# Fitting a minibinder to a DUF721 protein

The target is a bacterial DUF721 domain-containing protein, possibly just one domain of it. Its binding site is mostly helical, mixing hydrophobic and charged side chains, with contributions from strands and loops.

Target sequence: MEGRTVEPVRNILEQIVGQLASPEWLKNVLKVKWRQIVGDQLAKRTLVQKVRDGVVTVIAGSPAIASELQYRKEELKRRIRETTHFEPSEIHIRIGVVKSEETARARNIEQELSRLVLSPRERALIEDAIAPIQDPQLREKVAKVFEQFLRLNQWKRRHGFKECPRCKALYRGSRLYCPVCRVELKKYVGRN

The binder is a 63-residue miniprotein with three helices.

Starting sequence: SIEEFFDFVAEKQLENIGIFRNPDELKKILKVAIGVDKSNLSPEQKEKLYQEVYDNRTREYRR

Computed backbone of the complex, before any changes:
């Protein structure tokens, strides 16, 4: 007999099967995998602007970079298909400003996170989360995701984030509860 | 793949540092993703469901 927890997932699966992948999901997957697709050097000087109607729009930081991307356009289509299971009909290359500020900020946070040491209690949380996972490769991936999450929580506490008294989420602002709990509490009060 | 989904989750945590609420919510998201991975669905169907698992946990509070 299949597990009882599988049946709710199976219902969600049936609701979603047959829907097209959203452009926002595809854009996000491309952004995450972009360095793998184009290589480290080009990734620093390009960005995925949008995905619409099967067309991937890429901004190149200079005419030289745009020419290189244009020359490799068919190779890029193949790598995108292999990496994302999405086959673009066209790659549109534009010359523009590659905003490195957001990319540099994300990289700076990653470097800061790597310096943070997890407490014994935080390590116990990771062990609890991975304990039911049998596959060693999957276990390692899950452990790394949790490790990063916990290091990010340490980072937030050092950067003025508050802890929500209801759900313990770390957030910024002057309100008593995090944005999520504020909405949930409003729903309960307003529904009665 | 499920490995690609976890890479995506890790990168989004760096880009949007408020997207996941607490360890219990992250555990739930990961458990659902593992259940999808073990299903008999095609790789394309699994990818769509990984997207929905992520979007359902984050969408309503992005604004």
């Amino acid at each position: 007999m299949e597990g009882r927890t599988v049946e709710p997932v199976r219902n969600i699966l049936e609701q979603i099967v047959g829907q097209l992948a959203s452009p926002e999901w595809l854009k996000n997957v491309l952004k995450v995998k972009w360095r793998q697709i184009v290589g480290d050097q080009l990734a620093k000087r390009t960005l995925v602007q949008k995905v619409r109607d099967g067309v991937v729009t890429v901004i190149a930081g200079s005419p030289a970079i745009a020419s290189e991307l244009q020359y490799r356009k068919e190779e890029l289509k193949r790598r995108i298909r292999e990496t994302t299971h999405f086959e673009p009909s066209e790659i549109h290359i534009r010359i523009g400003v590659v905003k490195s500020e957001e990319t540099a900020r994300a990289r700076n946070i990653e470097q800061e996170l790597s310096r943070l040491v997890l407490s014994p209690r935080e390590r116990a949380l990771i062990e609890d989360a991975i304990a039911p996972i049998q596959d060693p490769q999957l276990r390692e991936k899950v452990a790394k995701v949790f490790e990063q999450f916990l290091r990010l929580n340490q980072w937030k506490r050092r950067h003025g984030f508050k802890e929500c008294p209801r759900c313990k989420a770390l957030y910024r602002g002057s309100r008593l509860y995090c944005p999520v709990c504020r909405v949930e509490l409003k729903k309960y009060v307003g529904r009665n | 793949s499920i490995e690609e989904f976890f890479d995506f989750v890790a990168e989004k945590q760096l880009e949007n540092i408020g997207i996941f609420r607490n360890p219990d919510e992250l555990k739930k998201i990961l458990k659902v993703a593992i259940g999808v991975d073990k299903s008999n669905l095609s790789p394309e169907q699994k990818e769509k469901l990984y997207q929905e698992v992520y979007d359902n946990r984050t969408r309503e509070y992005r604004r």

All structures here are predicted, and the binding outcomes are computed from them rather than measured. Each step mutates the incumbent, meaning the best binder so far, and is compared with it.

## Helix 1 and the loop after it

Problem 1: Does changing aspartate 7 to glutamate push predicted affinity up or down?

Solution: Down. In helix 1, binder Asp7 forms a salt bridge with target Lys141, whereas the variant cannot be placed reliably. Glutamate keeps the charge and adds only a methylene, so the contacts leave this loss unexplained.

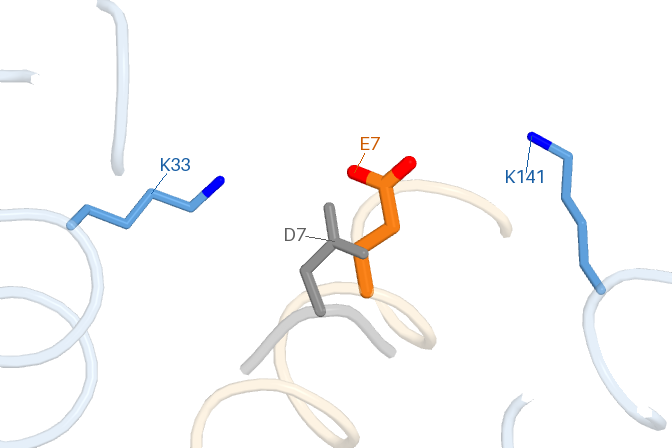
Aspartate 7 to glutamate, with the old side chain gray, the new one orange, and target Lys33 and Lys141 blue. The close-ups each come from a single predicted structure, whose polar contacts are dashed; only those that persist from model to model count as bonds in the text.

Problem 2: Does asparagine 22 to isoleucine raise, lower or preserve modelled binding?

Solution: It lowers it. The binder's loop residue Asn22 hydrogen bonds to the backbone of target Cys167. An isoleucine side chain cannot do that, which may help explain why no dependable pose emerges.

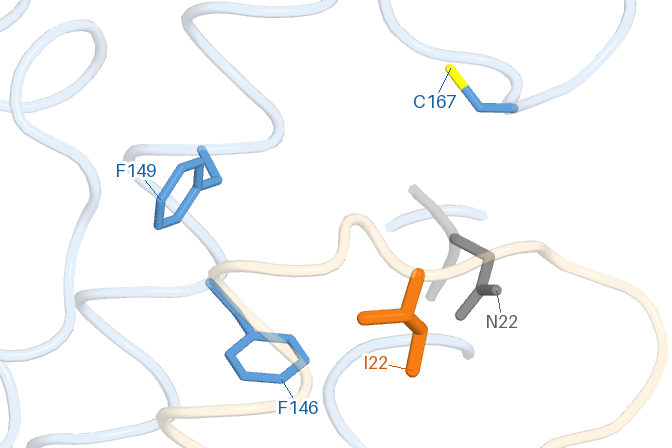
Asparagine 22 to isoleucine, with target Phe146, Phe149 and Cys167.

Problem 3: Does glutamate 3 to arginine make a better predicted binder?

Solution: No, a worse one. Binder Glu3, early in helix 1, rests against target Lys141. With arginine the placement becomes uncertain, plausibly because the positive charges repel.

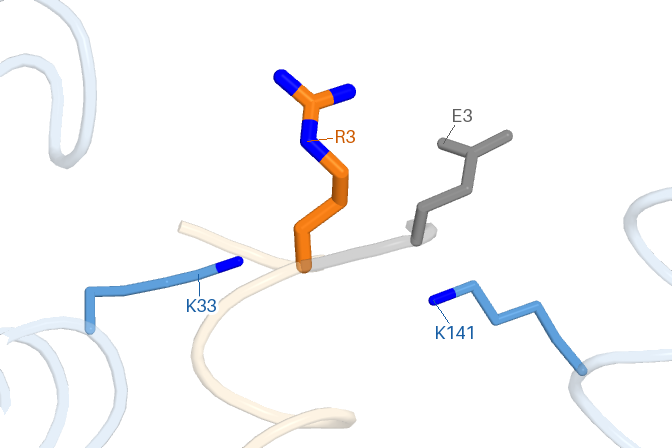
Glutamate 3 to arginine, overlaid on the earlier pose, with target Lys33 and Lys141.

## Helix 3 and the tip of helix 1

Problem 4: With glutamate 3 to leucine and lysine 48 to isoleucine together, is the variant expected to bind less well than the incumbent?

Solution: No, it is expected to bind better, and both mutations carry forward. Binder position 3 trades target Lys141 for Gln137 and Leu138. In binder helix 3, Lys48 only grazes target Ile16 and Leu20, while Ile48 settles against target Leu20 and Trp25. Added hydrophobic packing probably helps, though neither mutation can be credited alone. The gain comes despite binder Asn22 losing its hydrogen bond.

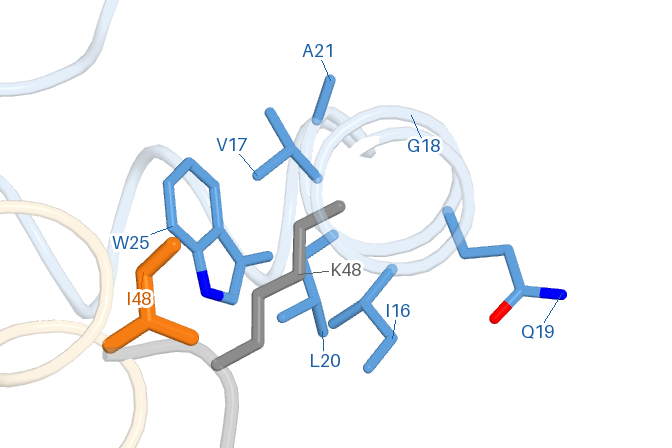
Lysine 48 to isoleucine, with target residues including Ile16, Leu20 and Trp25.

Problem 5: Is isoleucine 2 to glycine tolerated without loss of predicted affinity?

Solution: No, the predicted loss is large. Binder Ile2 lies against target Leu138, and the variant has no trustworthy pose. Glycine removes that hydrophobic side chain and may also fray the start of the helix.

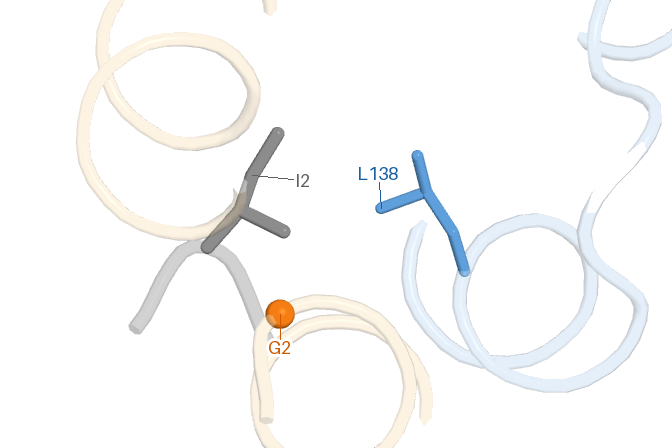
Isoleucine 2 to glycine, overlaid on the earlier pose, with target Leu138.

## The loop and the body of helix 1

Problem 6: Does arginine 21 to phenylalanine move computed affinity up or down?

Solution: Neither direction, it seems, so the incumbent stays. In the binder's loop, Arg21 lies along target Cys167, Ala169 and Val180, while Phe21 merely brushes target Phe149 and Ala169. Gains elsewhere, including the restored hydrogen bond from binder Asn22, may compensate.

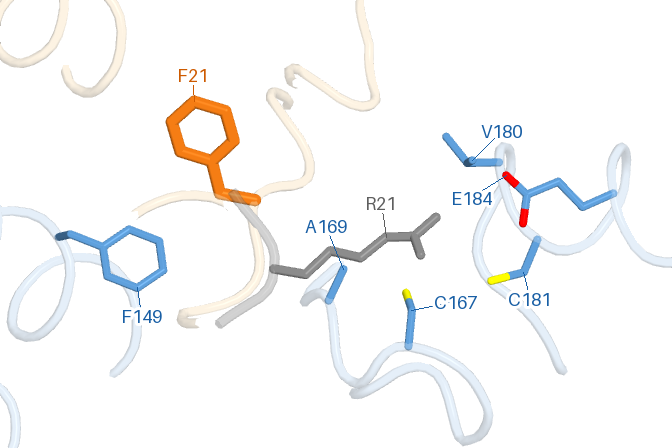
Arginine 21 to phenylalanine, with target Phe149, Cys167, Ala169 and Val180.

Problem 7: Does phenylalanine 6 to asparagine raise, lower or preserve predicted binding?

Solution: It lowers it sharply. Binder Phe6 covers a hydrophobic patch of target Leu138, Val142 and Val145. The variant finds no convincing placement, probably because a small polar amide is a poor partner for that surface.

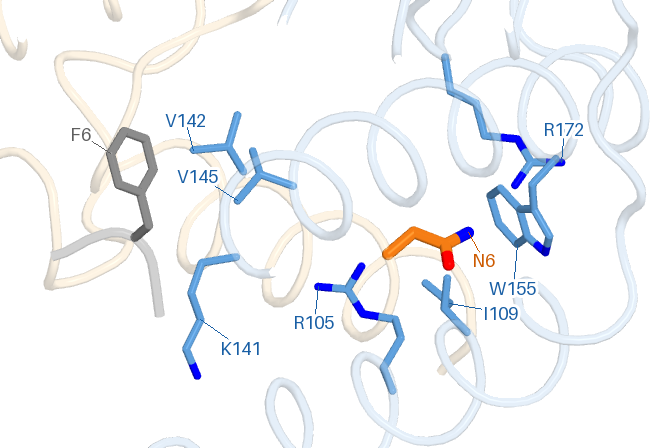
Phenylalanine 6 to asparagine, overlaid on the earlier pose, with target residues including Lys141, Val142 and Val145.

Problem 8: Does leucine 14 to phenylalanine make a better binder in the model?

Solution: No, a far worse one. Binder Leu14 fits against target Ala106, Glu110 and Gln148, but Phe14 makes no lasting contact. The pose shifts, and binder Ile17 loses target Leu152 and Trp155. The ring may be too bulky for this space.

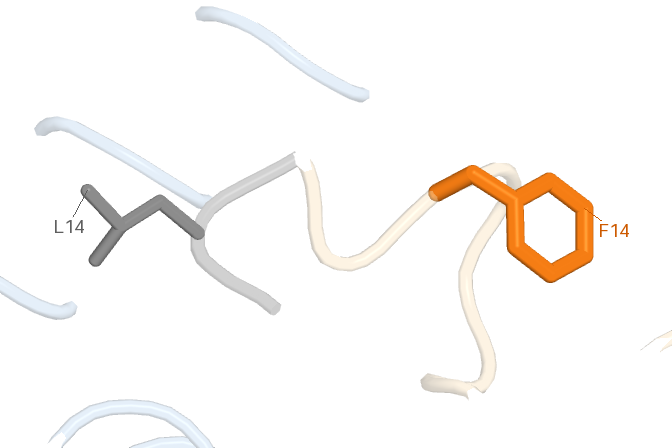
Leucine 14 to phenylalanine, with the old binder overlaid on the new pose and no target residue near enough to draw.

## The side of helix 3

Problem 9: Is the glutamine 51 to leucine variant predicted to bind less well than the incumbent?

Solution: No, about as well, and it is not kept. Binder Gln51 touches target Val32, and leucine extends that to Val29 and Lys33. The contacts do not explain why this broader footprint brings no gain.

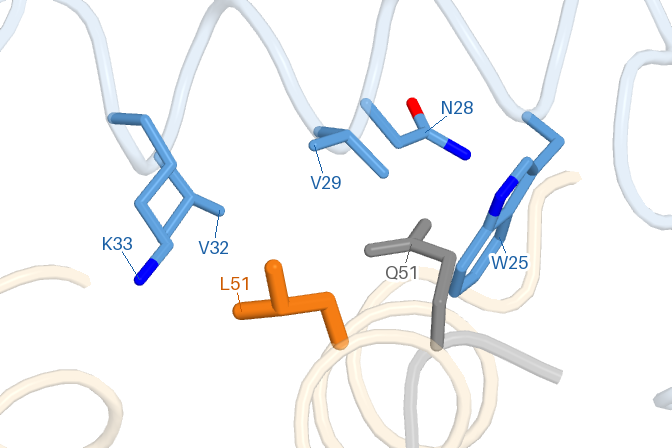
Glutamine 51 to leucine, with target Val29, Val32 and Lys33.

## From helix 1 to the start of helix 2

Problem 10: Is isoleucine 2 to arginine tolerated without loss of computed affinity?

Solution: No, computed affinity falls steeply. Binder Ile2's contact with target Leu138 gives way to an unresolved pose. Since glycine also fares badly, this position seems to need a hydrophobic side chain.

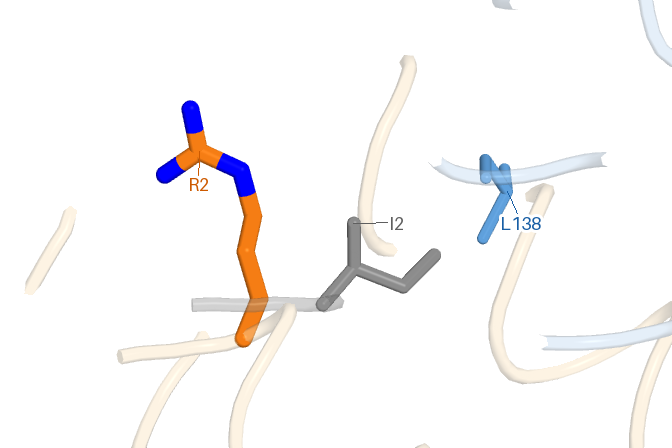
Isoleucine 2 to arginine, overlaid on the earlier pose, with target Leu138.

Problem 11: Do glutamate 11 to leucine and arginine 21 to tyrosine together push predicted affinity up or down?

Solution: Far down. Binder Glu11 has no stable target partner, while Arg21 meets target Cys167, Ala169 and Val180. The double mutant cannot be positioned with confidence, and neither mutation can be blamed alone.

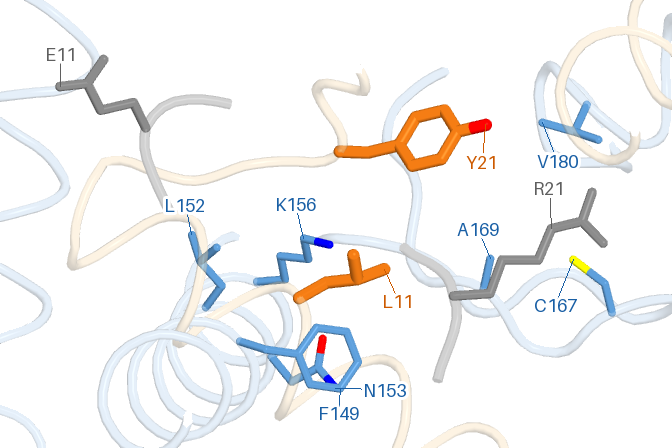
Arginine 21 to tyrosine and glutamate 11 to leucine, overlaid on the earlier pose, with target residues including Cys167, Ala169 and Val180.

Problem 12: Does proline 23 to isoleucine raise, lower or preserve modelled binding?

Solution: It raises it, and this becomes the incumbent. At the start of binder helix 2, Pro23 touches target Phe149, whereas Ile23 reaches target Leu125 and Phe146. The branched side chain probably fills this hydrophobic patch better. Binder Asn22 also regains its hydrogen bond to target Cys167.

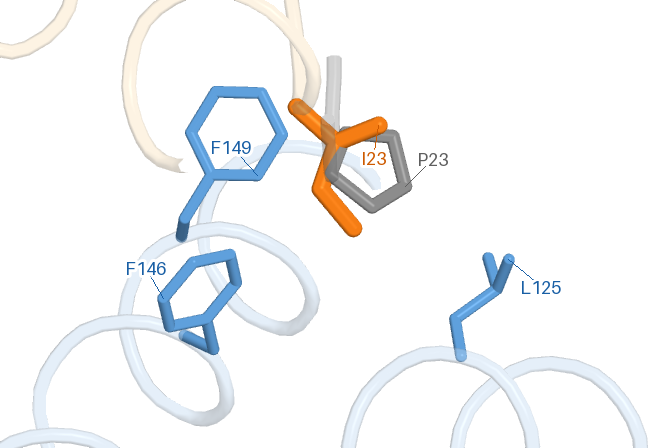
Proline 23 to isoleucine, with target Leu125, Phe146 and Phe149.

## Polar surfaces along helix 1 and the loop

Problem 13: Does glutamate 15 to phenylalanine make a better predicted binder?

Solution: No, a much worse one. Binder Glu15 skims target Ala106, while Phe15 meets target Val32 and Lys33 in a shifted pose. Binder Ile2 loses target Leu138, and binder Phe6 loses target Val145, suggesting that the new packing comes at the expense of more valuable contacts.

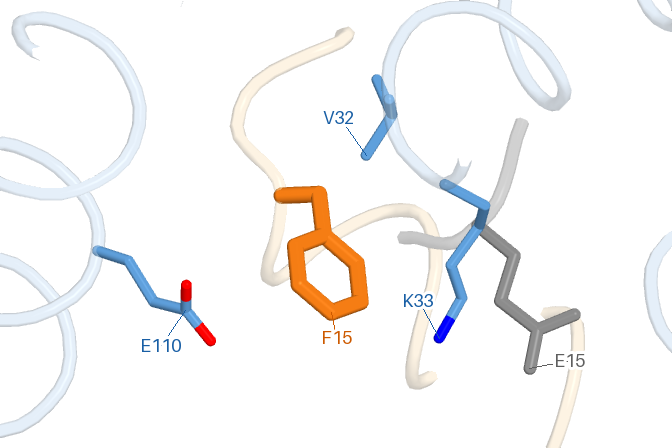
Glutamate 15 to phenylalanine, with the old binder overlaid on the new pose beside target Val32, Lys33 and Glu110.

Problem 14: On the present incumbent, is aspartate 7 to glutamate expected to weaken binding?

Solution: No, expected binding is about the same, and Asp7 stays. Binder Glu7 keeps the salt bridge to target Lys141 and adds one to target Arg35, while binder Val9 loses target Val145. The same mutation hurts in step 1, so its effect appears to depend on the rest of the binder.

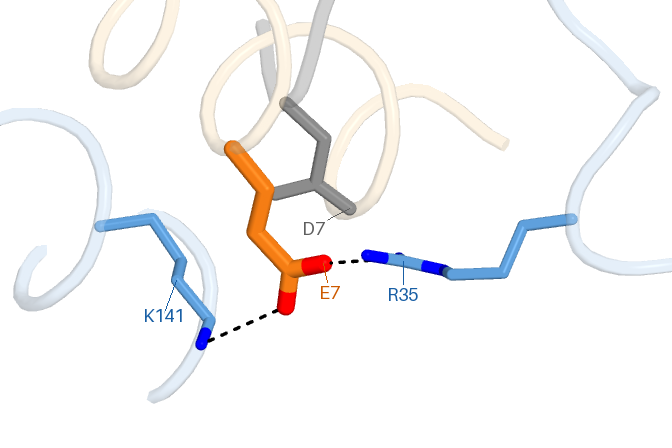
Aspartate 7 to glutamate, with target Arg35 and Lys141.

Problem 15: Is glycine 18 to asparagine tolerated without loss of predicted affinity?

Solution: Yes, predicted affinity even improves, and the mutation is kept. In the binder's loop, Gly18 hardly reaches target Lys156, but Asn18 hydrogen bonds to it. An amide suits lysine's hydrogen bond donor, which likely helps, as may new packing of binder Gln13 on target Leu152 and binder Ile23 on target Phe149.

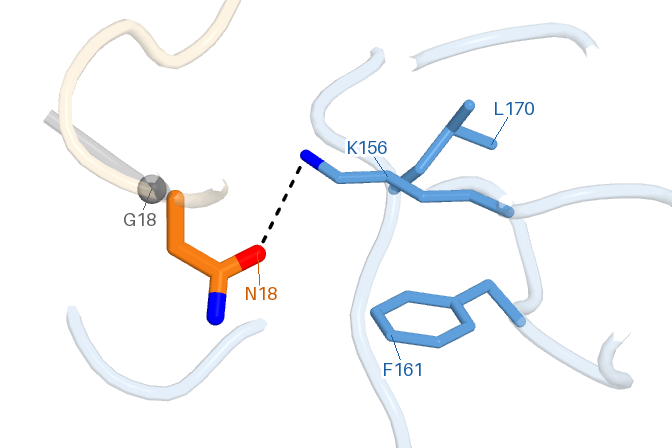
Glycine 18 to asparagine, with target Lys156, Phe161 and Leu170.

## The packing faces of helices 3 and 1

Problem 16: Does glutamine 51 to phenylalanine send modelled affinity up or down?

Solution: Neither, apparently, and the incumbent stands. Binder Gln51 now only brushes target Asn28, while Phe51 presses against target Asn28 and Val32. Binder Leu49 and Glu52 lose target Ile16, perhaps cancelling the gain.

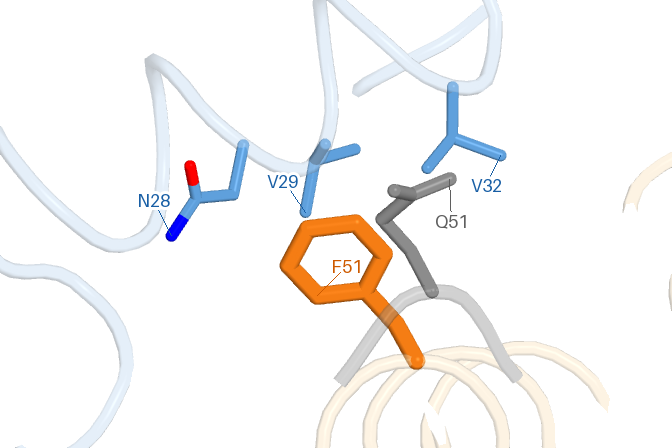
Glutamine 51 to phenylalanine, with target Asn28, Val29 and Val32.

Problem 17: Does phenylalanine 6 to leucine raise, lower or preserve predicted binding?

Solution: It roughly preserves it, so Phe6 remains. Binder Leu6 keeps target Val142 and Val145 and exchanges Leu138 for Lys141. Set beside the asparagine result, this suggests that hydrophobicity matters more here than an aromatic ring.

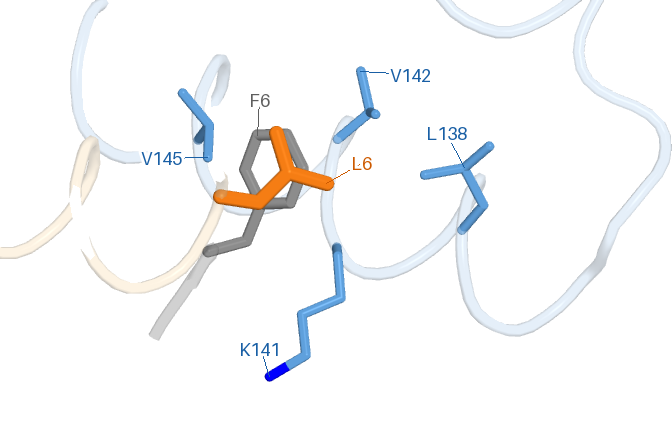
Phenylalanine 6 to leucine, with target Leu138, Lys141, Val142 and Val145.

## The whole interface

The best design combines glutamate 3 to leucine, glycine 18 to asparagine, proline 23 to isoleucine and lysine 48 to isoleucine. It is predicted to bind far better than the start, with a confidently modelled interface.

Final sequence: SILEFFDFVAEKQLENINIFRNIDELKKILKVAIGVDKSNLSPEQKEILYQEVYDNRTREYRR

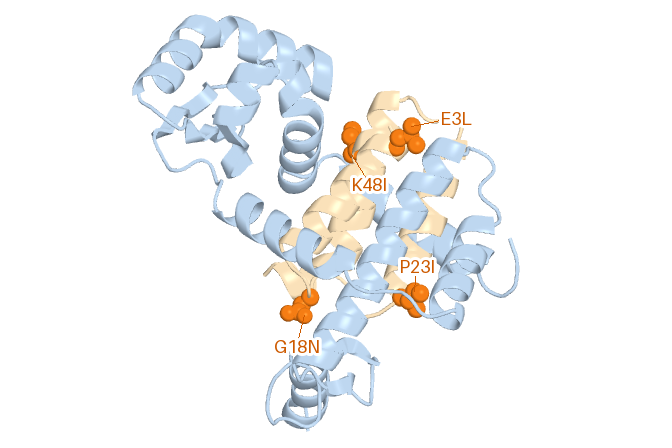
The final complex, with the target pale blue, the binder pale orange and side chains that differ from the start as orange spheres.

The predictions favor hydrophobic cover for the target helix running through Leu138, Val142, Val145, Phe146 and Phe149. On the binder, that means isoleucine at 2, phenylalanine or leucine at 6, and isoleucine at 23. Binder Leu3 and Ile48 are favored as a pair, the latter reaching target Leu20 and Trp25, and position 14 prefers leucine to phenylalanine.

Around this packing, they favor polar partners: an acidic side chain at binder position 7 for target Lys141, asparagine at 18 for target Lys156, and asparagine at 22 for the backbone of target Cys167. Extra hydrophobic bulk at binder position 51 brings no predicted benefit.

The predictions argue against giving the binder glycine or arginine at 2, arginine at 3, asparagine at 6, phenylalanine at 14 or 15, isoleucine at 22, or leucine at 11 together with tyrosine at 21.